Designing a minibinder against peroxiredoxin-6

A proline is the landmark of this site on the antioxidant enzyme peroxiredoxin-6. Its ring sits in a helical stretch of the target, and side chains from both the helix and the strands of a 66-residue minibinder gather around it. All structures and effects on binding described here come from computer prediction, and none from experiment.

Target sequence: MQGMLLGDVFPNFEADSTFGQMKLHDFLGDSWGVLFSHPGDFTPVCTIELGRAAQLSPEFSKRNVKLMALSVDSLQEHHDWSKVCLCPSEVCASVDQLFPFPIIADDRRELVEKLGMLDPEEKDRNGMPLSARCVFVIGPDKKLKLSILYPATTGRNFDEILRVIDSLQLTAHNRVATPVDWRPGNSVMVPPRIPETEAATLFPAGIYTKDLPSGKK

Starting binder: GRRITINITVIEDGLDDEQRERLRRFIDSLRILVEYLYSDDDDEDETFNFIIFASKNGFSVRRLRQ

Modelled complex:
């Protein structure tokens, strides 16, 4: 199974989720998407990750990014689990729907196999493989822009997920690249593929770095 | 530093052994979530009060105000 490569168009799959049945492209609309998989509901690392993702939902919304979680657990397990993942906040005590994004039930493993999200080293009690800690960033054009594949023993860094989204959105709208250890607000680089004659005209002093606004405009 | 107190009241209705084990994992997940995400150094001791409803049809939980 080859899985997803950068630039591949995501299939418009249908799936059952805590938000009901959904089709990927309809759910995303014109927004960016982040699809997170996890090995299992009601486990410590997964619980803290999904709780943290729920806390950060406004930060993703500000960036026009829709979140989707996925695992091979049943839909009923997702419903029960989502209630605990947001519950400690005061907001969750007063609302019927506690979780801000859908959790997809892929209990037949059709999606995790097709998208290359299985962790062959992790099995349920029946010996069936579990999903890895995968992160797919999906553009408004429905193409894979970035993926991160983590094993079950490495919890994900949401500051890094937000950082790479900021880079992807910046470079989607500008002819620049973000350099090593870049953080939002830091300088960017002009790609080296500018023709030599054009570069000499535009940048008489040579290659330059470009500062972009760090939220001030 | 600060102390976190977690009080959990459970109302269960008709659970079998498998559902009781899932309830235990639900409760453990709630405790870890509180301790990891809501126990930051915010100056003061904090008490969390929860009520869990657990039945054959699923679980729900509410945080009660002080």
């Amino acid at each position: 199974m080859q899985g997803m490569l950068l630039g591949d168009v995501f299939p418009n799959f249908e799936a059952d989720s805590t938000f009901g049945q959904m089709k990927l492209h309809d759910f995303l609309g014109d927004s960016w998407g982040v699809l997170f998989s996890h090995p299992g509901d009601f486990t410590p690392v997964c619980t803290i990750e999904l709780g943290r993702a729920a806390q950060l939902s406004p930060e993703f919304s500000k960036r026009n990014v829709k979140l989707m979680a996925l695992s091979v657990d049943s839909l009923q397990e997702h419903h029960d689990w989502s209630k605990v993942c947001l519950c400690p906040s005061e907001v969750c005590a007063s609302v019927d729907q506690l979780f801000p994004f859908p959790i997809i039930a892929d209990d037949r493993r059709e999606l995790v196999e097709k998208l290359g999200m299985l962790d062959p080293e992790e099995k349920d009690r029946n010996g069936m493989p579990l999903s890895a800690r995968c992160v797919f960033v999906i553009g408004p054009d429905k193409k894979l822009k970035l993926s991160i594949l983590y094993p079950a023993t490495t919890g994900r860094n949401f500051d890094e997920i937000l950082r790479v989204i900021d880079s992807l959105q910046l470079t989607a709208h500008n002819r620049v690249a973000t350099p090593v250890d870049w953080r939002p607000g830091n300088s960017v680089m002009v790609p080296p593929r500018i023709p030599e004659t054009e570069a000499a005209t535009l940048f008489p002093a040579g290659i330059y770095t470009k500062d972009l606004p760090s939220g001030k405009k | 530093g600060r102390r976190i107190t977690i009080n959990i009241t459970v109302i269960e209705d008709g659970l079998d052994d498998e559902q009781r084990e899932r309830l235990r994992r639900f409760i453990d997940s709630l405790r870890i979530l509180v301790e990891y995400l809501y126990s930051d150094d915010d100056d003061e001791d904090e008490t969390f009060n929860f009520i869990i409803f657990a039945s054959k049809n699923g679980f729900s939980v509410r945080r009660l105000r002080q």

That proline is the target's Pro88. Each trial alters the binder and is compared with the baseline, the best design so far.

Trial 1. Binder Arg63, on the third strand, rests against target Pro88 and hydrogen-bonds to its backbone. What happens on changing Arg63 to Asn? Prediction: The change is neutral, and the baseline stays. Asn loses the hydrogen bond and only grazes the target, which suggests that this design does not depend on that bond.

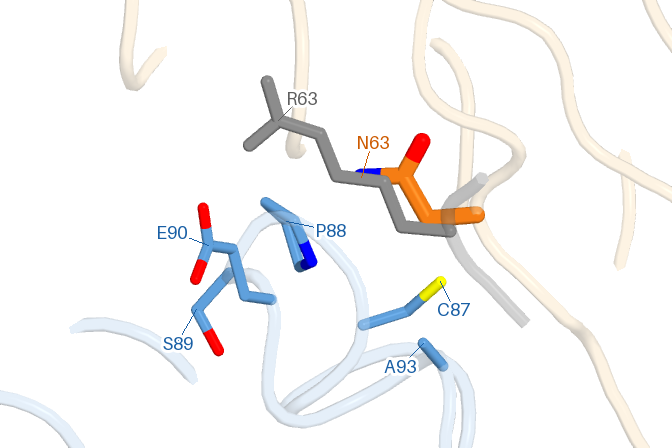
Arg63 to Asn, with the old side chain gray, the new one orange, and target Cys87, Pro88, Ser89, Glu90 and Ala93 blue. In every panel, a dashed line is a polar contact in that particular model; the text follows the consensus of the predictions, so the two can differ.

Trial 2. In a binder loop, Asn57 just brushes target Gln76. Does changing Asn57 to Asp make a difference? Prediction: The effect is neutral, so Asn stays. Asp meets Gln76 just as lightly, probably too lightly for its charge to matter.

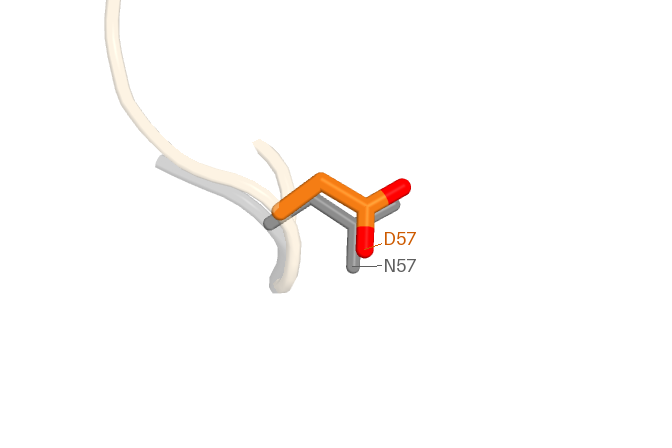
Asn57 to Asp, with no target residue near enough to draw.

Trial 3. Phe53, on the binder's second strand, has no lasting contact with the target. What follows from changing Phe53 to Glu? Prediction: The variant is a better predicted binder and becomes the baseline. Glu makes no lasting contact either, so the contacts do not explain the gain.

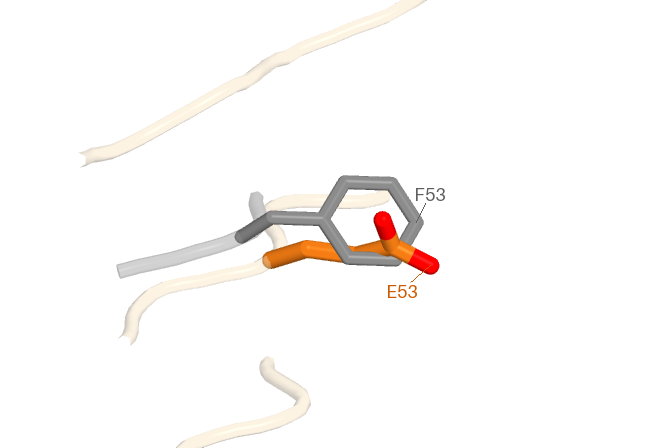
Phe53 to Glu, with no target residue in range.

Trial 4. In this baseline, Ser29 of the binder's helix lies against target Val84. How does Ser29 to Gln fare? Prediction: The change is deleterious and is dropped. The variant cannot be placed reliably on the target, so its contacts are unknown. The longer side chain may be hard to fit where the helix runs close to the surface.

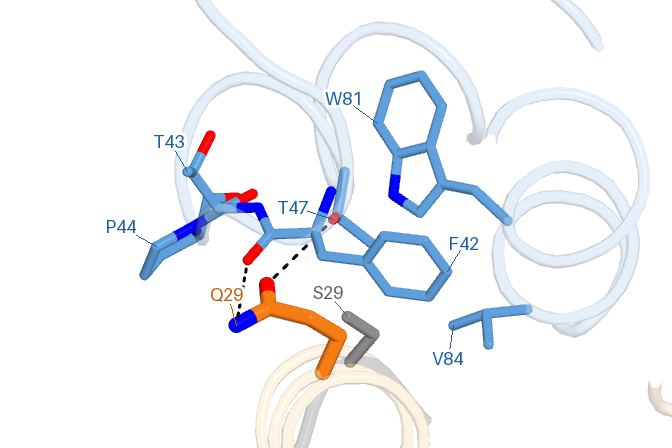
Ser29 to Gln, beside target Phe42, Thr43, Pro44, Thr47, Trp81 and Val84.

Trial 5. Ile4, on the binder's first strand, has no regular partner on the target. What about Ile4 to Arg? Prediction: This is neutral, and Ile is retained. Arg finds no partner either, which is consistent with the outcome.

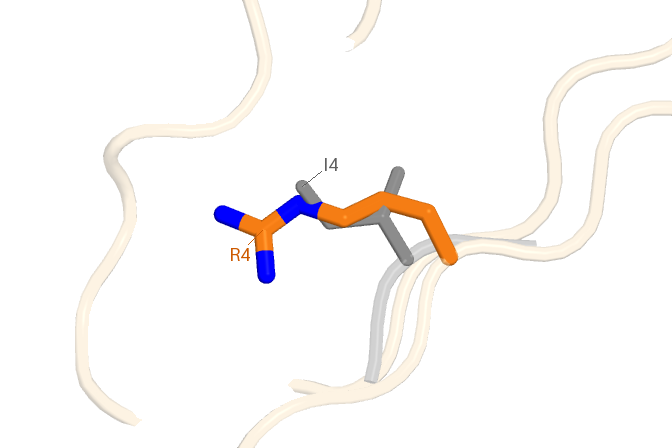
Ile4 to Arg, with no target residue close by.

Trial 6. From the binder's second strand, Phe50 presses against target Cys87 and Pro88. What does Phe50 to Asn do? Prediction: The result is a far poorer predicted binder, and Phe stays. No dependable binding arrangement emerges. A small polar amide probably cannot replace the broad nonpolar face that an aromatic ring offers to cysteine and proline.

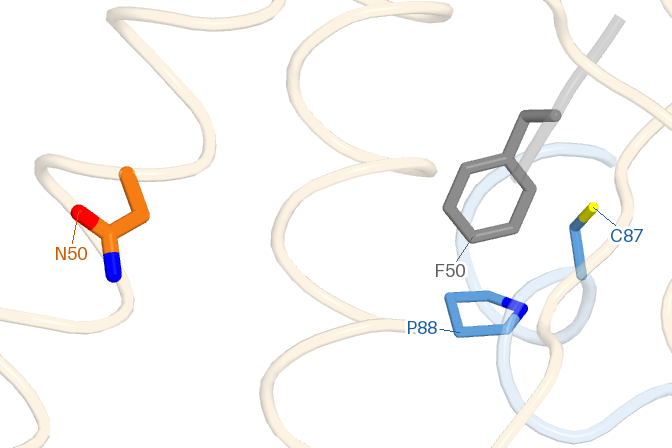
Phe50 to Asn, overlaid on the earlier design's pose, with target Cys87 and Pro88.

Trial 7. Phe26, in the binder's helix, touches target Phe42, Asp80, Lys83 and Val84. What should we expect from Phe26 to Arg? Prediction: The change is strongly beneficial and sets a new baseline. Arg still lies against Phe42 and Asp80, and adds salt bridges to target Glu77 and Asp80, while binder Arg22 and Arg25 give up their bridges to those acids. Binder Ser29 also gains a hydrogen bond to the backbone of target Phe42. Arginine likely suits this mixed patch because its long stem preserves packing while its charged tip reaches the carboxylates.

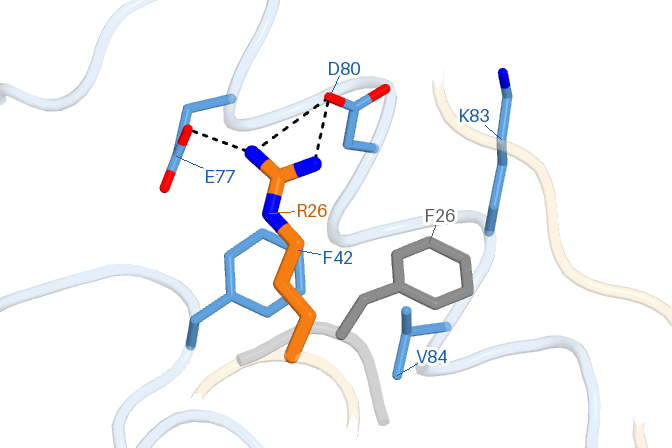
Phe26 to Arg, among target Phe42, Glu77, Asp80, Lys83 and Val84.

Trial 8. Along the binder's helix, Ser29 hydrogen-bonds to target Phe42, Leu30 touches target Val84 and Pro88, and Tyr38 also meets Pro88. What if we combine Ser29 to Met, Leu30 to Phe and Tyr38 to His? Prediction: Together they are strongly deleterious, and none is kept. Met lies across target Phe42, Thr43 and Pro44, Phe adds contact with target Cys87, and His hydrogen-bonds to the Pro88 backbone. However, binder Ile32 leaves target Pro44, and binder Leu37 leaves target Ile48 and Gly51. Added bulk may shift the helix, though no single change can be blamed.

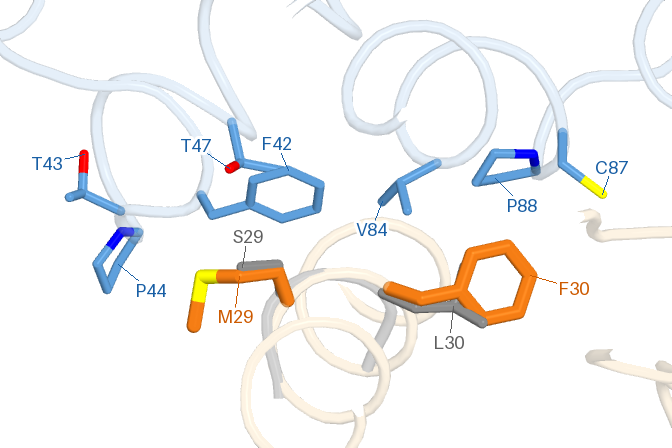
Ser29 to Met and Leu30 to Phe, with target Phe42, Thr43, Pro44, Thr47, Val84, Cys87 and Pro88.

Trial 9. Leu33 of the binder's helix sits among target Thr47, Cys85 and Pro88. How does the site respond to Leu33 to Tyr? Prediction: The variant is a much poorer predicted binder and is set aside. Its position on the target is uncertain. A plausible reading is that a space suited to leucine cannot take a longer, rigid ring with a polar tip.

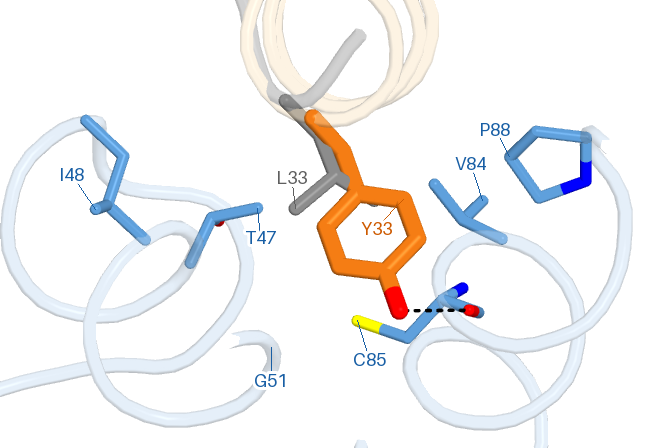
Leu33 to Tyr, among target Thr47, Ile48, Gly51, Val84, Cys85 and Pro88.

Trial 10. Glu35 is in the same helix but makes no sustained target contact. What comes of Glu35 to Asn? Prediction: The change is neutral, leaving the baseline as it is. Asn does not engage the target either, so the lost charge seems to matter little.

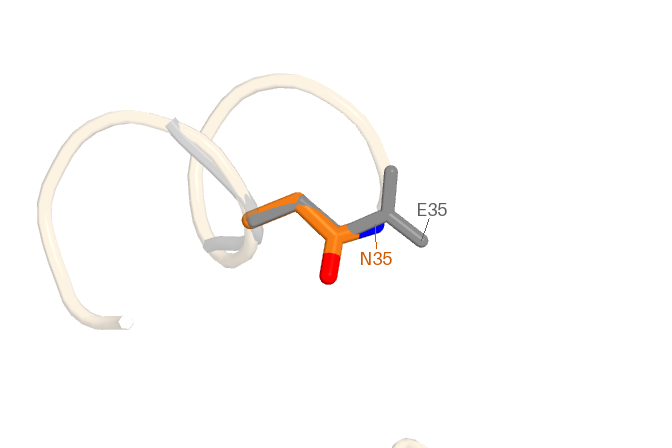
Glu35 to Asn, with no target residue near enough to show.

Trial 11. Binder Ser29 touches target Phe42 and hydrogen-bonds to its backbone. In the binder's loops, Asp40 has no stable contact and Arg65 skims target Ala93. What is the joint effect of Ser29 to Ala, Asp40 to Ser and Arg65 to Pro? Prediction: The set is beneficial, and all three enter the baseline. Ala fits against target Phe42 and Thr47, Pro settles on target Val91 and Cys92, and Ser40 stays unengaged. The new nonpolar packing may outweigh the lost hydrogen bond, but the credit cannot be divided.

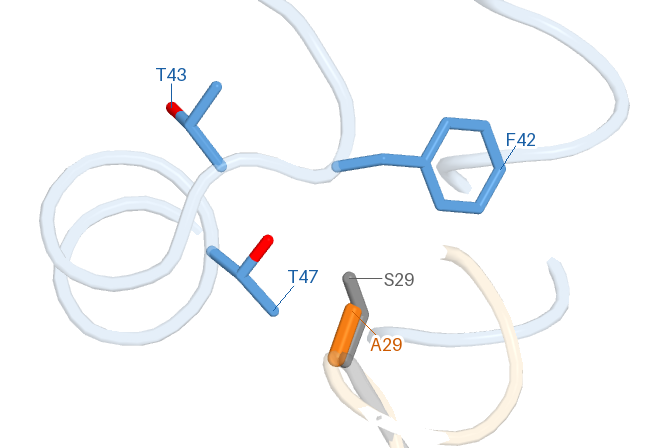
Ser29 to Ala, beside target Phe42, Thr43 and Thr47.

Trial 12. Binder Arg26 pairs with target Glu77 and Asp80, binder Ser40 has no steady partner, and binder Pro65 rests on target Val91 and Cys92. Where do Arg26 to Phe, Ser40 to Asp and Pro65 to Lys lead? Prediction: They give a far poorer predicted binder, so the baseline holds. Phe touches target Phe42, Asp80 and Val84 but cannot form salt bridges, while binder Asp40 and Lys65 make no lasting contact. Losing the bridges, the proline packing or both could be responsible.

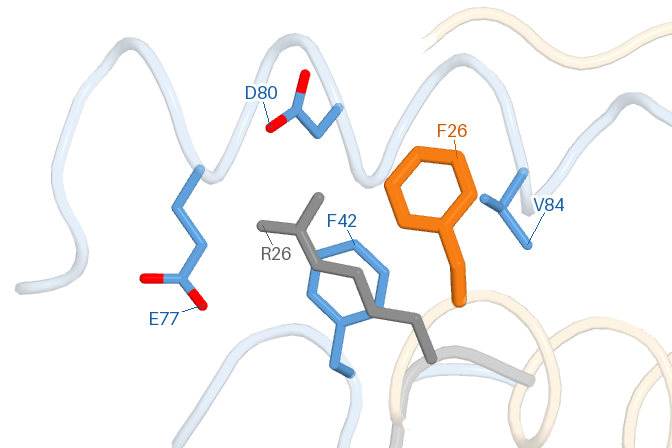
Arg26 to Phe, with target Phe42, Glu77, Asp80 and Val84.

Trial 13. Leu37, late in the binder's helix, lies against target Ile48, Gly51 and Arg52. How does Leu37 to Glu turn out? Prediction: It is strongly deleterious, and Leu remains. Glu forms a salt bridge with Arg52 and a hydrogen bond to target Gln55, but the leucine's packing is gone. The polar contacts probably fail to repay that loss and the cost of drawing a carboxylate out of water.

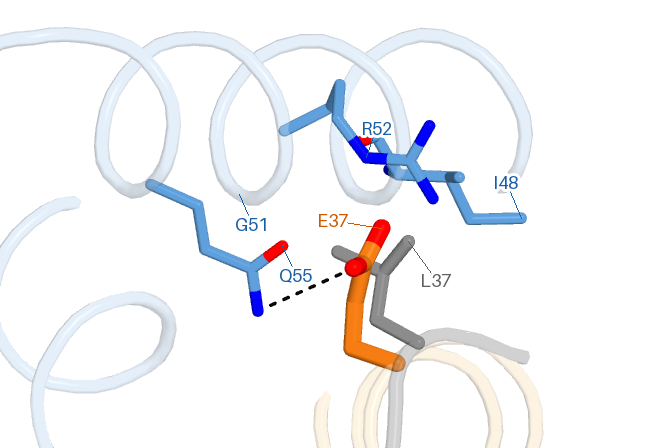
Leu37 to Glu, facing target Ile48, Gly51, Arg52 and Gln55.

Trial 14. In the binder's helix, Ala29 meets target Phe42 and Thr47, and Tyr38 meets target Pro88 and Ser89. On its third strand, Leu64 grazes target Val91. What do Ala29 to Leu, Tyr38 to Phe and Leu64 to Ala do together? Prediction: The combination is deleterious and is not adopted. Phe38 and Ala64 keep their predecessors' contacts, whereas Leu29 trades Thr47 for target Thr43 and Pro44, and binder Ile32 loses Pro44. Crowding at position 29 would agree with the Gln and Met variants, though this trial does not isolate it.

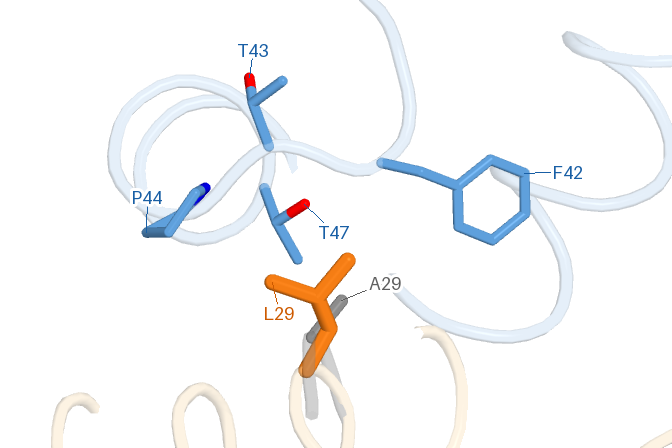
Ala29 to Leu, beside target Phe42, Thr43, Pro44 and Thr47.

Trial 15. Binder Arg63 now runs along target Pro88, Glu90 and Val91, hydrogen-bonds to the Pro88 backbone, and pairs its own backbone with that of target Cys92. What about Arg63 to Phe? Prediction: This is a much poorer predicted binder, and Arg is kept. The ring touches only target Cys87, and the hydrogen bonds vanish. Asn was tolerated here earlier, so either the position matters more now that its contacts are broader, or a ring fits it especially badly.

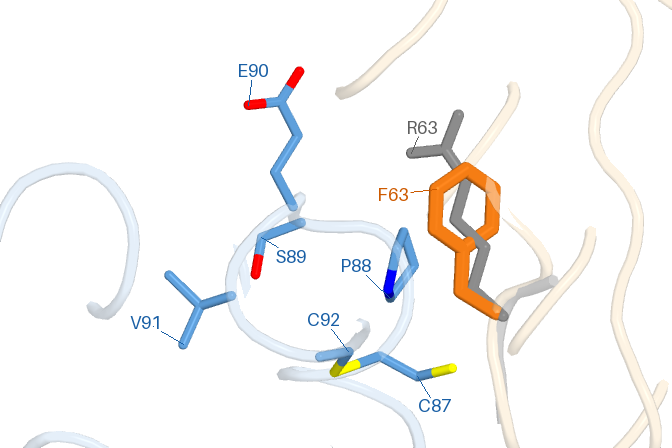
Arg63 to Phe, alongside the target stretch from Cys87 to Cys92.

Trial 16. Tyrosine is a ring with a hydroxyl. Given the same contacts between binder Arg63 and the target from Pro88 to Cys92, how does Arg63 to Tyr do? Prediction: It too is strongly deleterious and is discarded. Tyr only skims target Pro88, Ser89 and Val91, and binder Leu30 and Val34 lose touch with Pro88. A rigid ring apparently cannot follow this surface as flexible arginine does.

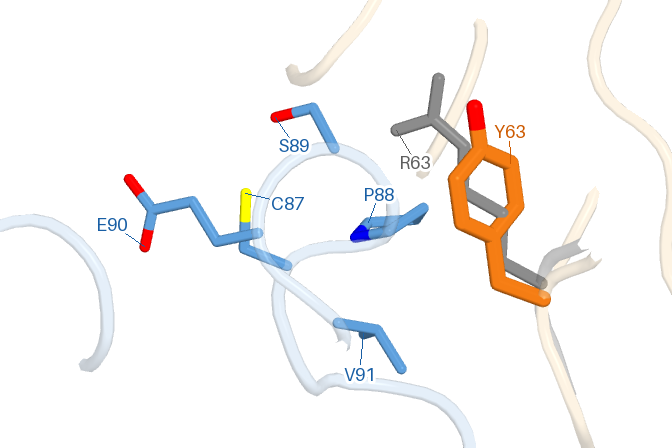
Arg63 to Tyr, alongside the target stretch from Cys87 to Val91.

Trial 17. Binder Arg26 leans on target Phe42 and bridges target Glu77 and Asp80. What does Arg26 to Phe do alone? Prediction: The change is strongly deleterious, and the baseline stands. Phe contacts target Phe42, Asp80 and Val84, while binder Arg22 and Arg25 take up bridges to Asp80 and Glu77, respectively. Those substitutes seem unable to compensate. This change could by itself account for the loss in trial 12, which leaves the worth of binder Pro65 unsettled.

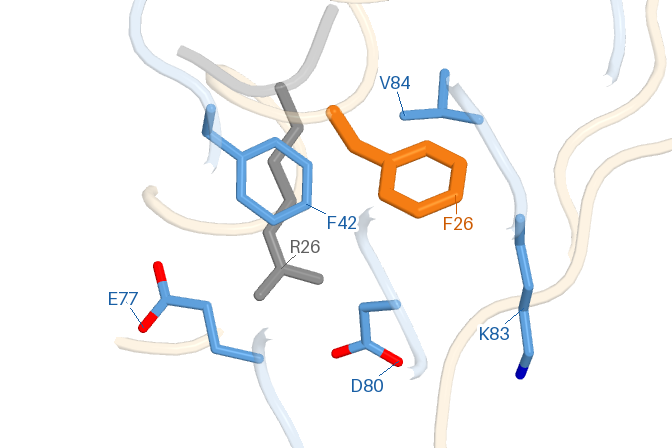
Arg26 to Phe, among target Phe42, Glu77, Asp80, Lys83 and Val84.

The best design is the one from trial 11, carrying Phe26 to Arg, Ser29 to Ala, Asp40 to Ser, Phe53 to Glu and Arg65 to Pro. It is a far better predicted binder than the start, and its interface is modelled with confidence.

Final binder: GRRITINITVIEDGLDDEQRERLRRRIDALRILVEYLYSSDDDEDETFNFIIEASKNGFSVRRLPQ

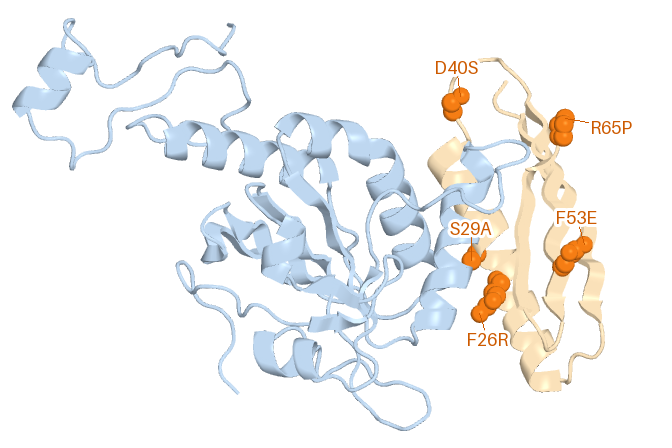
The whole final complex, with the target pale blue, the binder pale orange and the side chains that differ from the start as orange spheres.

So what does this target want? The predictions favor arginine at binder position 26, where it reaches target Glu77 and Asp80 while lying against Phe42. They favor a nonpolar center, with binder Leu33 and Phe50 beside target Pro88 and binder Leu37 against target Ile48, Gly51 and Arg52. Binder Leu30, Ile32, Val34, Tyr36, Tyr38, Phe59 and Val61 extend that packing, though none is tested alone. Position 29 appears to suit a small side chain such as Ala, and position 63 suits Arg. Glu53 helps for reasons the contacts do not show, and Pro65 is supported only as part of a group.

The predictions disfavor bulk at position 29, tyrosine at 33, aromatic rings at 63, and the polar replacements tried at 37 and 50. A new salt bridge is no guarantee: it accompanies a predicted gain at position 26, where packing is largely preserved, and a predicted loss at position 37, where packing is given up.